The site on the copper chaperone CopZ poses a mixed chemical problem: a binder has to cover hydrophobic side chains on a helix and nearby loops while also satisfying polar groups, including the backbone of an adjacent strand. The binder here was an antibody Fv. Every structure below was modeled, so each effect on binding is a prediction rather than a measurement.

Target sequence: MSTTNLHVQGLTCNHCVMTVTKAVAAVPGVSAVSIDLVPHGTSTVHVDGDEAQAADVTAAITAAGYSVTD

Starting antibody: VH: QVQLVQSGAEVRKPGASVTVSCKTSGYTYKDYLLVWVRQAPGQGLEWMGVIDRDIDFSYFAQKFKGRVTLTRDTSTSTVFMELSSLRSDDTAIYYCARFLVEEEGDEYYFRIDFWGQGTLVTVSS VL: DIVMTQSPLSLPVTPGEAASISCRSSQSLLQRNGKNLLDWYLQKPGQSPQLLIYLASERHTGVPHRFSGSGSGTEFTLKISRVEAEDVGVYYCMQAYQGITFGQGTKVEIK

Predicted structure:
Amino acid sequence: MSTTNLHVQGLTCNHCVMTVTKAVAAVPGVSAVSIDLVPHGTSTVHVDGDEAQAADVTAAITAAGYSVTD
Amino acid sequence: QVQLVQSGAEVRKPGASVTVSCKTSGYTYKDYLLVWVRQAPGQGLEWMGVIDRDIDFSYFAQKFKGRVTLTRDTSTSTVFMELSSLRSDDTAIYYCARFLVEEEGDEYYFRIDFWGQGTLVTVSS
Amino acid sequence: DIVMTQSPLSLPVTPGEAASISCRSSQSLLQRNGKNLLDWYLQKPGQSPQLLIYLASERHTGVPHRFSGSGSGTEFTLKISRVEAEDVGVYYCMQAYQGITFGQGTKVEIK
């Protein structure tokens, strides 16, 4: 079982959480999404899925308008 | 007809865990999440977390992170809330409630539009 | 966290009298499109809470027109034009902009 943790900037509110969640959930292989919201800081997006590629998840978050840092 | 039916009252000792279930029916689940809110005796309302019934998505209030687990069983349309490492100040009525996520234009709006009947959890030695 | 502060915390009223409850948030609840993520709930004695007003001013289905909401940004008001006996209970404001936070509640009771 693989869990990917991504550090995301710009998550400030429930709208942002829903936008990122829907984008990540659409990535093939994702089975679970959990978000540790830190408004105006670095939030952590926890993504489960053995077949989910971290690069695809990163691309989905970036396409939704949010920055992924490492 | 919308129904959110919760499991019955529970009594636990400090240090134990408790699980409260919430069985949903009577509505199309698209655009709805479930929220958990508790109310200590004589106190106000306190949000605990959110879970999506279809995708295993969850989002927790900071106060409860690490102690609350939300899970679902889609075959029975039931969501479970587990609170661990119980303390006496966890004595409360625990509610599940329907959280509408309404999309209009490119914005999301949120409201709790239906509440379960509540489950009393008593933590005492 | 967004802190929600209600006043008054206790509001004894005479039936037929108007009532007004204030709610203030520690930060703005106004979204880009001009809507405020501020809701009002009533918890009648022995019952679960029920939705009254959403988006600061919209009445939920079935809510009597004597209930009205107003305000924007950080300051909001719930008004009951003529209080009836069935309106007793605790009123809560709630923000759903960032997480979910409830005000402390305002207990409305007949005097």

Numbering runs sequentially along each chain. Antibody residues are marked heavy or light, and unmarked residues belong to the target.

In the starting model, CDR-H2 paired with the strand at V33 and I35 and reached the helix at V17, T21 and A25. CDR-H3 covered N14, H15, M18 and K22, while CDR-L3 hydrogen-bonded to N14 and lay against C13 and P39.

The first mutant combined heavy D106L and Y108G in CDR-H3 with light A96N in CDR-L3, and was predicted to impair binding severely. Heavy Y108 had covered H15, M18 and K22, the backbone of light A96 had bonded to N14, and heavy D106 had only grazed H15. No reliable complex emerged. Losing the tyrosine ring was a plausible cause, but the swaps were not tested separately.

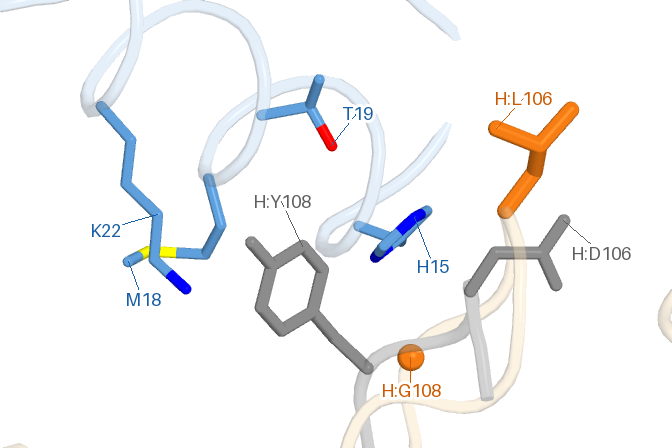
Heavy Y108G and D106L near target H15, M18 and K22, with old side chains gray, new ones orange and target residues blue. Throughout, dashed lines are the polar contacts of just the one model drawn; the description keeps to bonds found in a majority of the models.

Heavy F57W and Y59G in CDR-H2, together with heavy D106I, were predicted to be deleterious. The tryptophan kept the phenylalanine's contacts with V17, T21 and V33 and added a hydrogen bond to T21, while the isoleucine still only brushed H15. However, glycine gave up the tyrosine's packing on V17 and L37, and heavy S58 lost both backbone bonds to the strand. A more flexible loop may have paired less well.

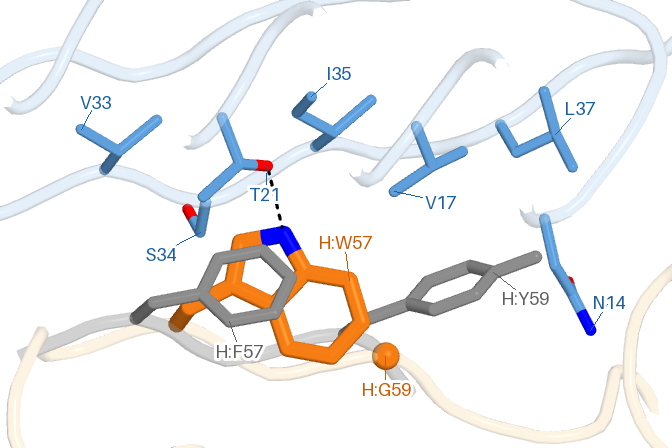
Heavy F57W and Y59G beside target V17, T21, V33 and L37.

Pairing heavy F57S with heavy S58D was predicted to impair binding. The serine made no lasting contact where the ring had met the helix and strand. The aspartate hardly reached I35, and the backbone bonds from that position to V33 and I35 disappeared, which would be expected to loosen CDR-H2.

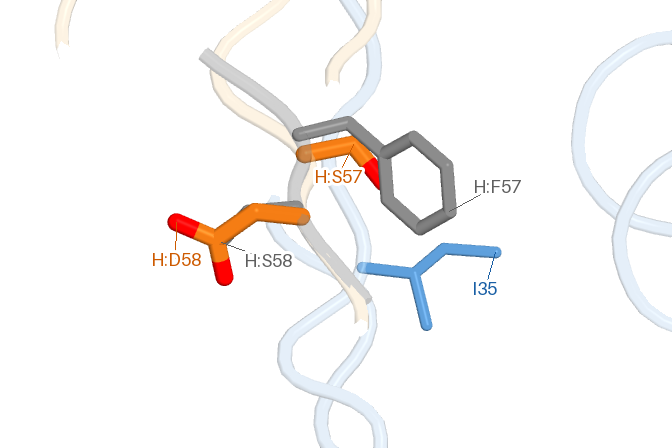
Heavy S58D and F57S near target I35, with the old binder laid onto the new pose.

The prediction for heavy F57L with heavy Y59F was deleterious. Leucine kept T21 and gained M18 but let go of V17 and V33, while phenylalanine held V17 without L37. Even chemically conservative swaps could thus change which surfaces met.

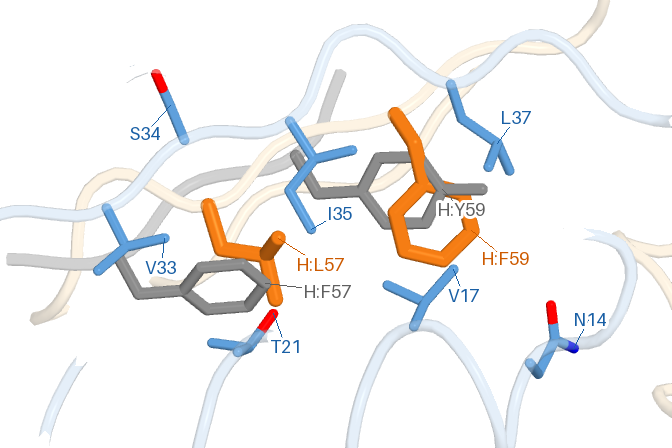
Heavy F57L and Y59F beside target V17, T21, V33 and L37.

Heavy L33V in CDR-H1, heavy Y108M and light G99A in CDR-L3 were together predicted to impair binding. Valine lost a faint contact with M18. Methionine still covered H15 and M18 but lacked the tyrosine's backbone bond to H15 and its reach to K22. The alanine preserved the backbone bond to N14. Gains elsewhere, including a salt bridge from heavy E103 to K22, apparently did not compensate.

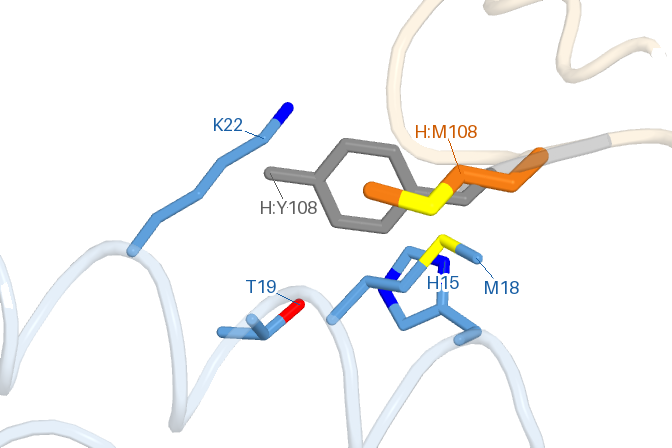
Heavy Y108M near target H15, M18 and K22.

A mutant carrying heavy F57A and, in CDR-H3, heavy E107L was predicted to be deleterious. Alanine only skimmed T21 and V33, while leucine turned a marginal contact with H15 into packing. Heavy Y59 traded L37 for I35, and heavy F60 gained a backbone bond to I35. With gains and losses mixed, the contacts gave no clear explanation.

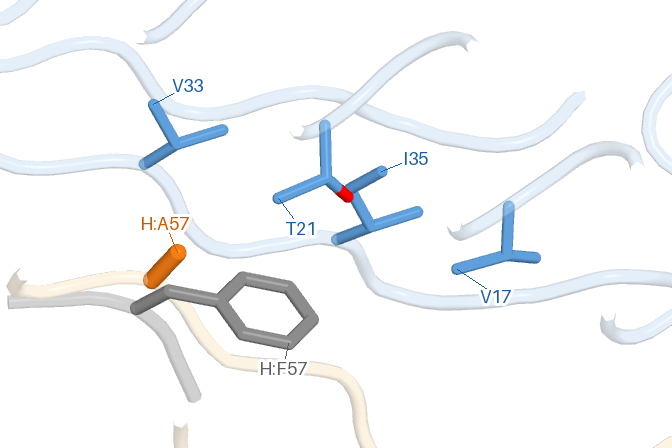
Heavy F57A near target V17, T21 and V33.

Heavy F99G in CDR-H3 plus light Q98P in CDR-L3 was predicted to be strongly deleterious. The phenylalanine had made no steady target contact and the glutamine had rested on P39. The mutant could not be placed with confidence. Glycine might have removed internal support from one loop, or proline might have distorted the other.

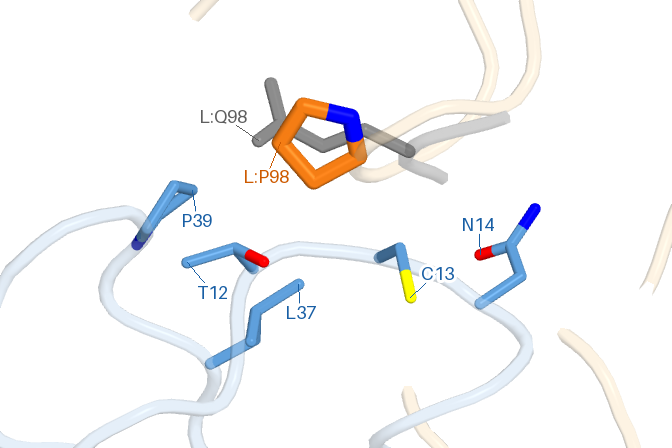
Light Q98P near target T12, C13 and P39.

Combining heavy F57L, E107N and F110V was predicted to impair binding greatly. Again the model settled on no dependable arrangement. Heavy E107 had been peripheral, but two interface rings were removed at once, including the one at heavy 110 in CDR-H3 that covered N14 and M18. Smaller aliphatic groups may have left too much of the helix uncovered.

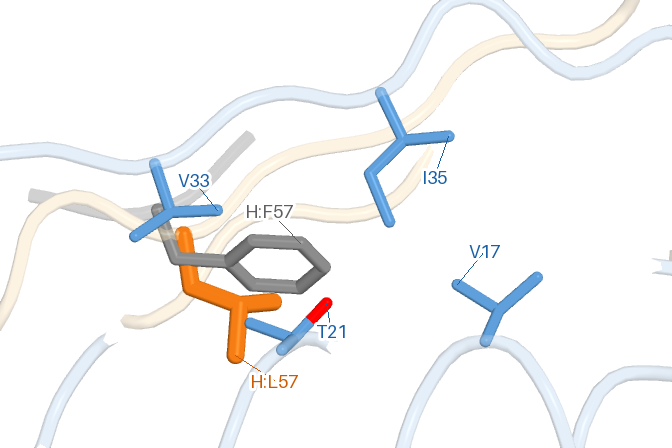
Heavy F57L beside target V17, T21 and V33.

Light Q31M and L37M, both in CDR-L1, were predicted to improve binding, and this mutant became the best design so far. Neither original residue had a steady target contact, and afterward only light M31 brushed H15. Heavy E107 now packed on H15 and heavy Y108 on T19, suggesting an indirect effect on how CDR-H3 sat.

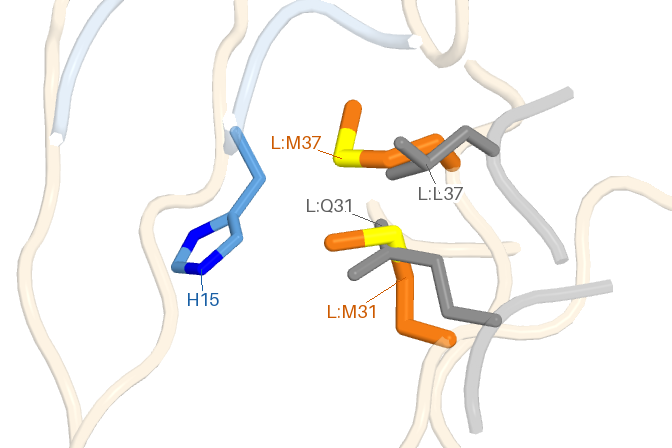
Light Q31M and L37M with target H15.

On this new background, heavy I55D and F57T in CDR-H2 were predicted to be deleterious. Aspartate abandoned the isoleucine's contact with A25, whose methyl group offers nothing to a charge, and threonine retained only T21. Heavy Y59 also lost its packing on L37 and a hydrogen bond to N14.

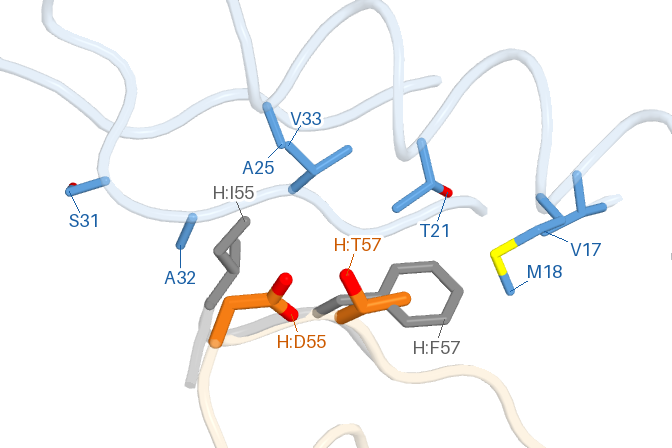
Heavy F57T and I55D near target T21, A25 and V33.

Heavy F57H with heavy S58V was predicted to be neutral and was not kept. Histidine packed on T21 and hydrogen-bonded to it, giving up V17 and V33, while valine made only glancing contacts in place of the serine's strand pairing. The new polar bond may have offset some of this, though the contacts did not fully explain the tie.

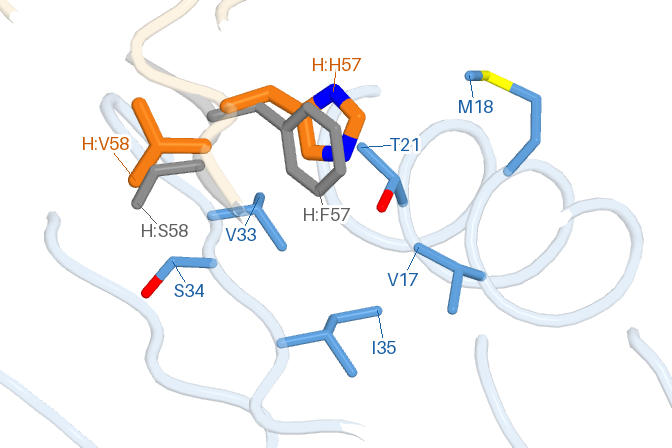
Heavy F57H and S58V beside target T21, V33 and I35.

Heavy D56N in CDR-H2, heavy R111W in CDR-H3 and light Q98L were predicted to be beneficial, and all three were carried forward. Asparagine kept the aspartate's packing on A32 and backbone bond to V33, and neither residue at heavy 111 touched the target steadily. Leucine surrendered the glutamine's hydrogen bond to the T12 backbone but extended its packing from P39 to T12, C13 and L37. Heavy L33 also settled on M18, and light M31 on H15. The leucine suited its largely nonpolar surroundings, but could not be credited alone.

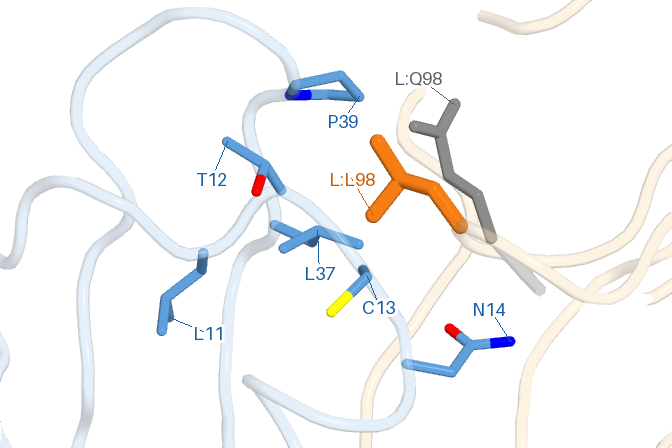
Light Q98L among target T12, C13, L37 and P39.

Light L98T and G99N were predicted to leave binding about unchanged, so the best design so far stood. Threonine restored the bond to the T12 backbone and packed only on P39, the asparagine's backbone still bonded to N14, and light M31 lost H15. A polar bond could apparently stand in for broader packing here.

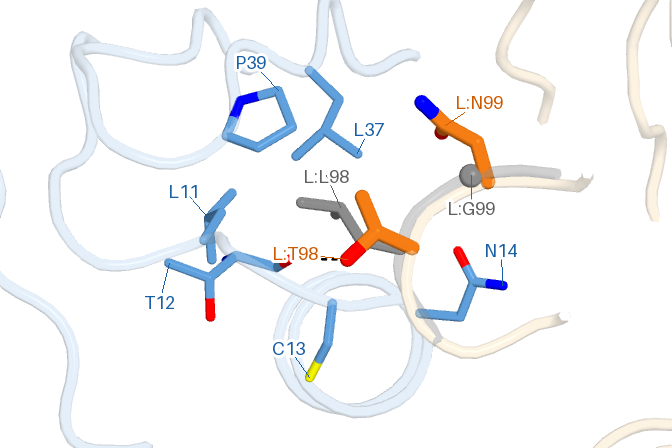
Light L98T and G99N near target T12, N14 and P39.

Heavy L33H with heavy F57A was predicted to improve binding and became the best design so far. Histidine packed on M18 as leucine had. Alanine kept only T21, releasing V17, V33 and I35, but heavy F60 gained backbone bonds to I35 and L37, and heavy I55 reached K22. Removing the ring may have let the backbone approach the target more closely. Since the same alanine had appeared in a deleterious mutant, its value probably depended on the accompanying residues.

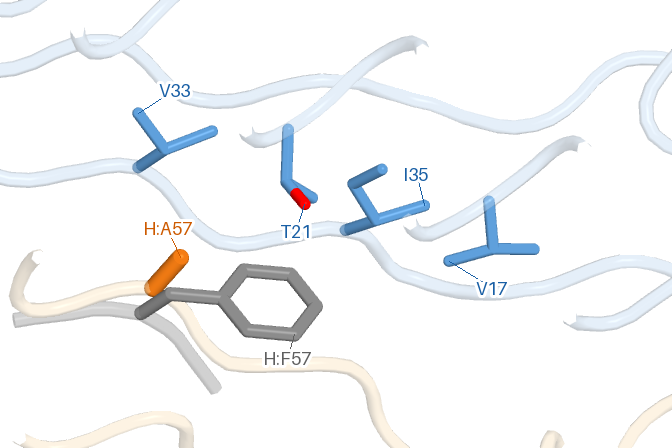
Heavy F57A near target V17, T21, V33 and I35.

For heavy D54K and I55L in CDR-H2, the prediction was neutral, and neither was adopted. Heavy 54 stayed clear of the target with either charge, and leucine covered K22 and A25 just as isoleucine had.

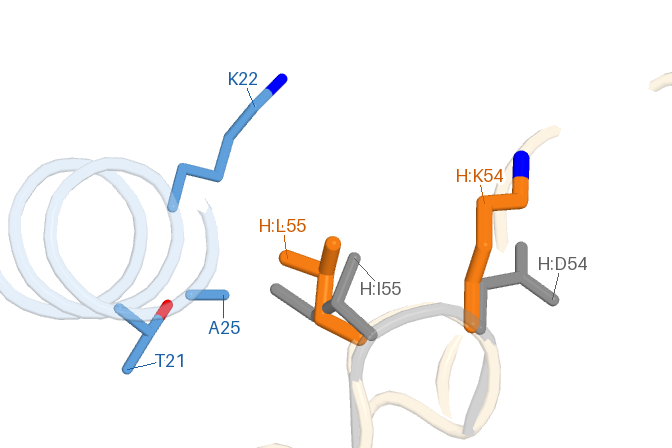
Heavy I55L and D54K near target K22 and A25.

Heavy I55L, E107L and Y108D were predicted to impair binding. This time the leucine at heavy 55 hardly met K22 and A25, though the one at heavy 107 packed on H15. Aspartate kept the backbone bond to H15 and added another hydrogen bond, but lost the ring's packing on H15 and M18. Heavy V101 also left M18, and heavy A57 left T21. Extra polar bonds seemed a poor trade for covering the helix.

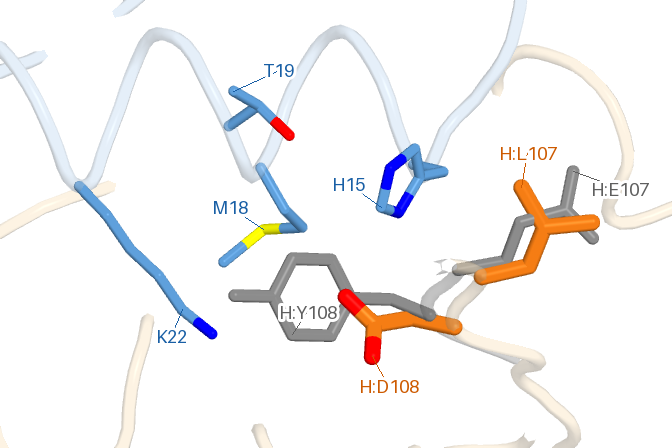
Heavy Y108D and E107L near target H15 and M18.

The overall best design carried heavy L33H, D56N, F57A and R111W with light Q31M, L37M and Q98L. It had a confidently modeled interface and was predicted to bind far better than the starting antibody.

Final sequence: VH: QVQLVQSGAEVRKPGASVTVSCKTSGYTYKDYHLVWVRQAPGQGLEWMGVIDRDINASYFAQKFKGRVTLTRDTSTSTVFMELSSLRSDDTAIYYCARFLVEEEGDEYYFWIDFWGQGTLVTVSS VL: DIVMTQSPLSLPVTPGEAASISCRSSQSLLMRNGKNMLDWYLQKPGQSPQLLIYLASERHTGVPHRFSGSGSGTEFTLKISRVEAEDVGVYYCMQAYLGITFGQGTKVEIK

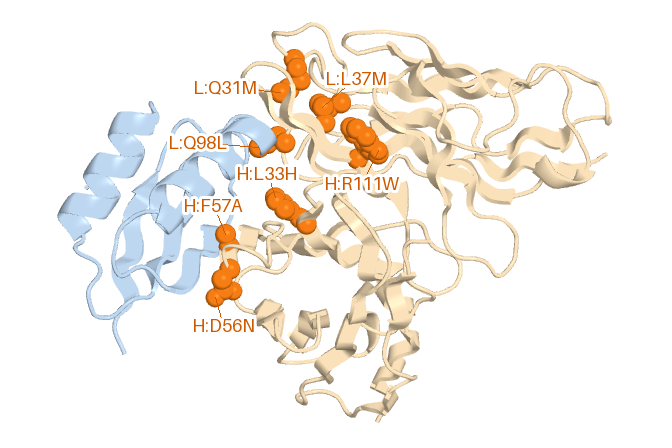
The final complex, with the target pale blue, the binder pale orange and side chains that differ from the start as orange spheres.

The predictions favored a binder that covered the helix and paired with the strand. Around N14, H15 and M18, they favored aromatic rings at heavy Y108 and F110, supported by heavy V101 and H33. Along V33, I35 and L37, they favored backbone bonds from heavy N56, S58 and F60, with tyrosine at heavy 59 over V17 and an aliphatic residue at heavy 55 over A25. Heavy 57 could be small in the right context. Light A96, Y97 and G99 held N14 through their backbones, while light 98 accepted leucine or a hydrogen-bonding threonine.

The changes to avoid, each inferred from combined swaps, were removing the CDR-H3 rings, putting aspartate at heavy 55 or 58, and placing glycine at heavy 59 or 99 or proline at light 98.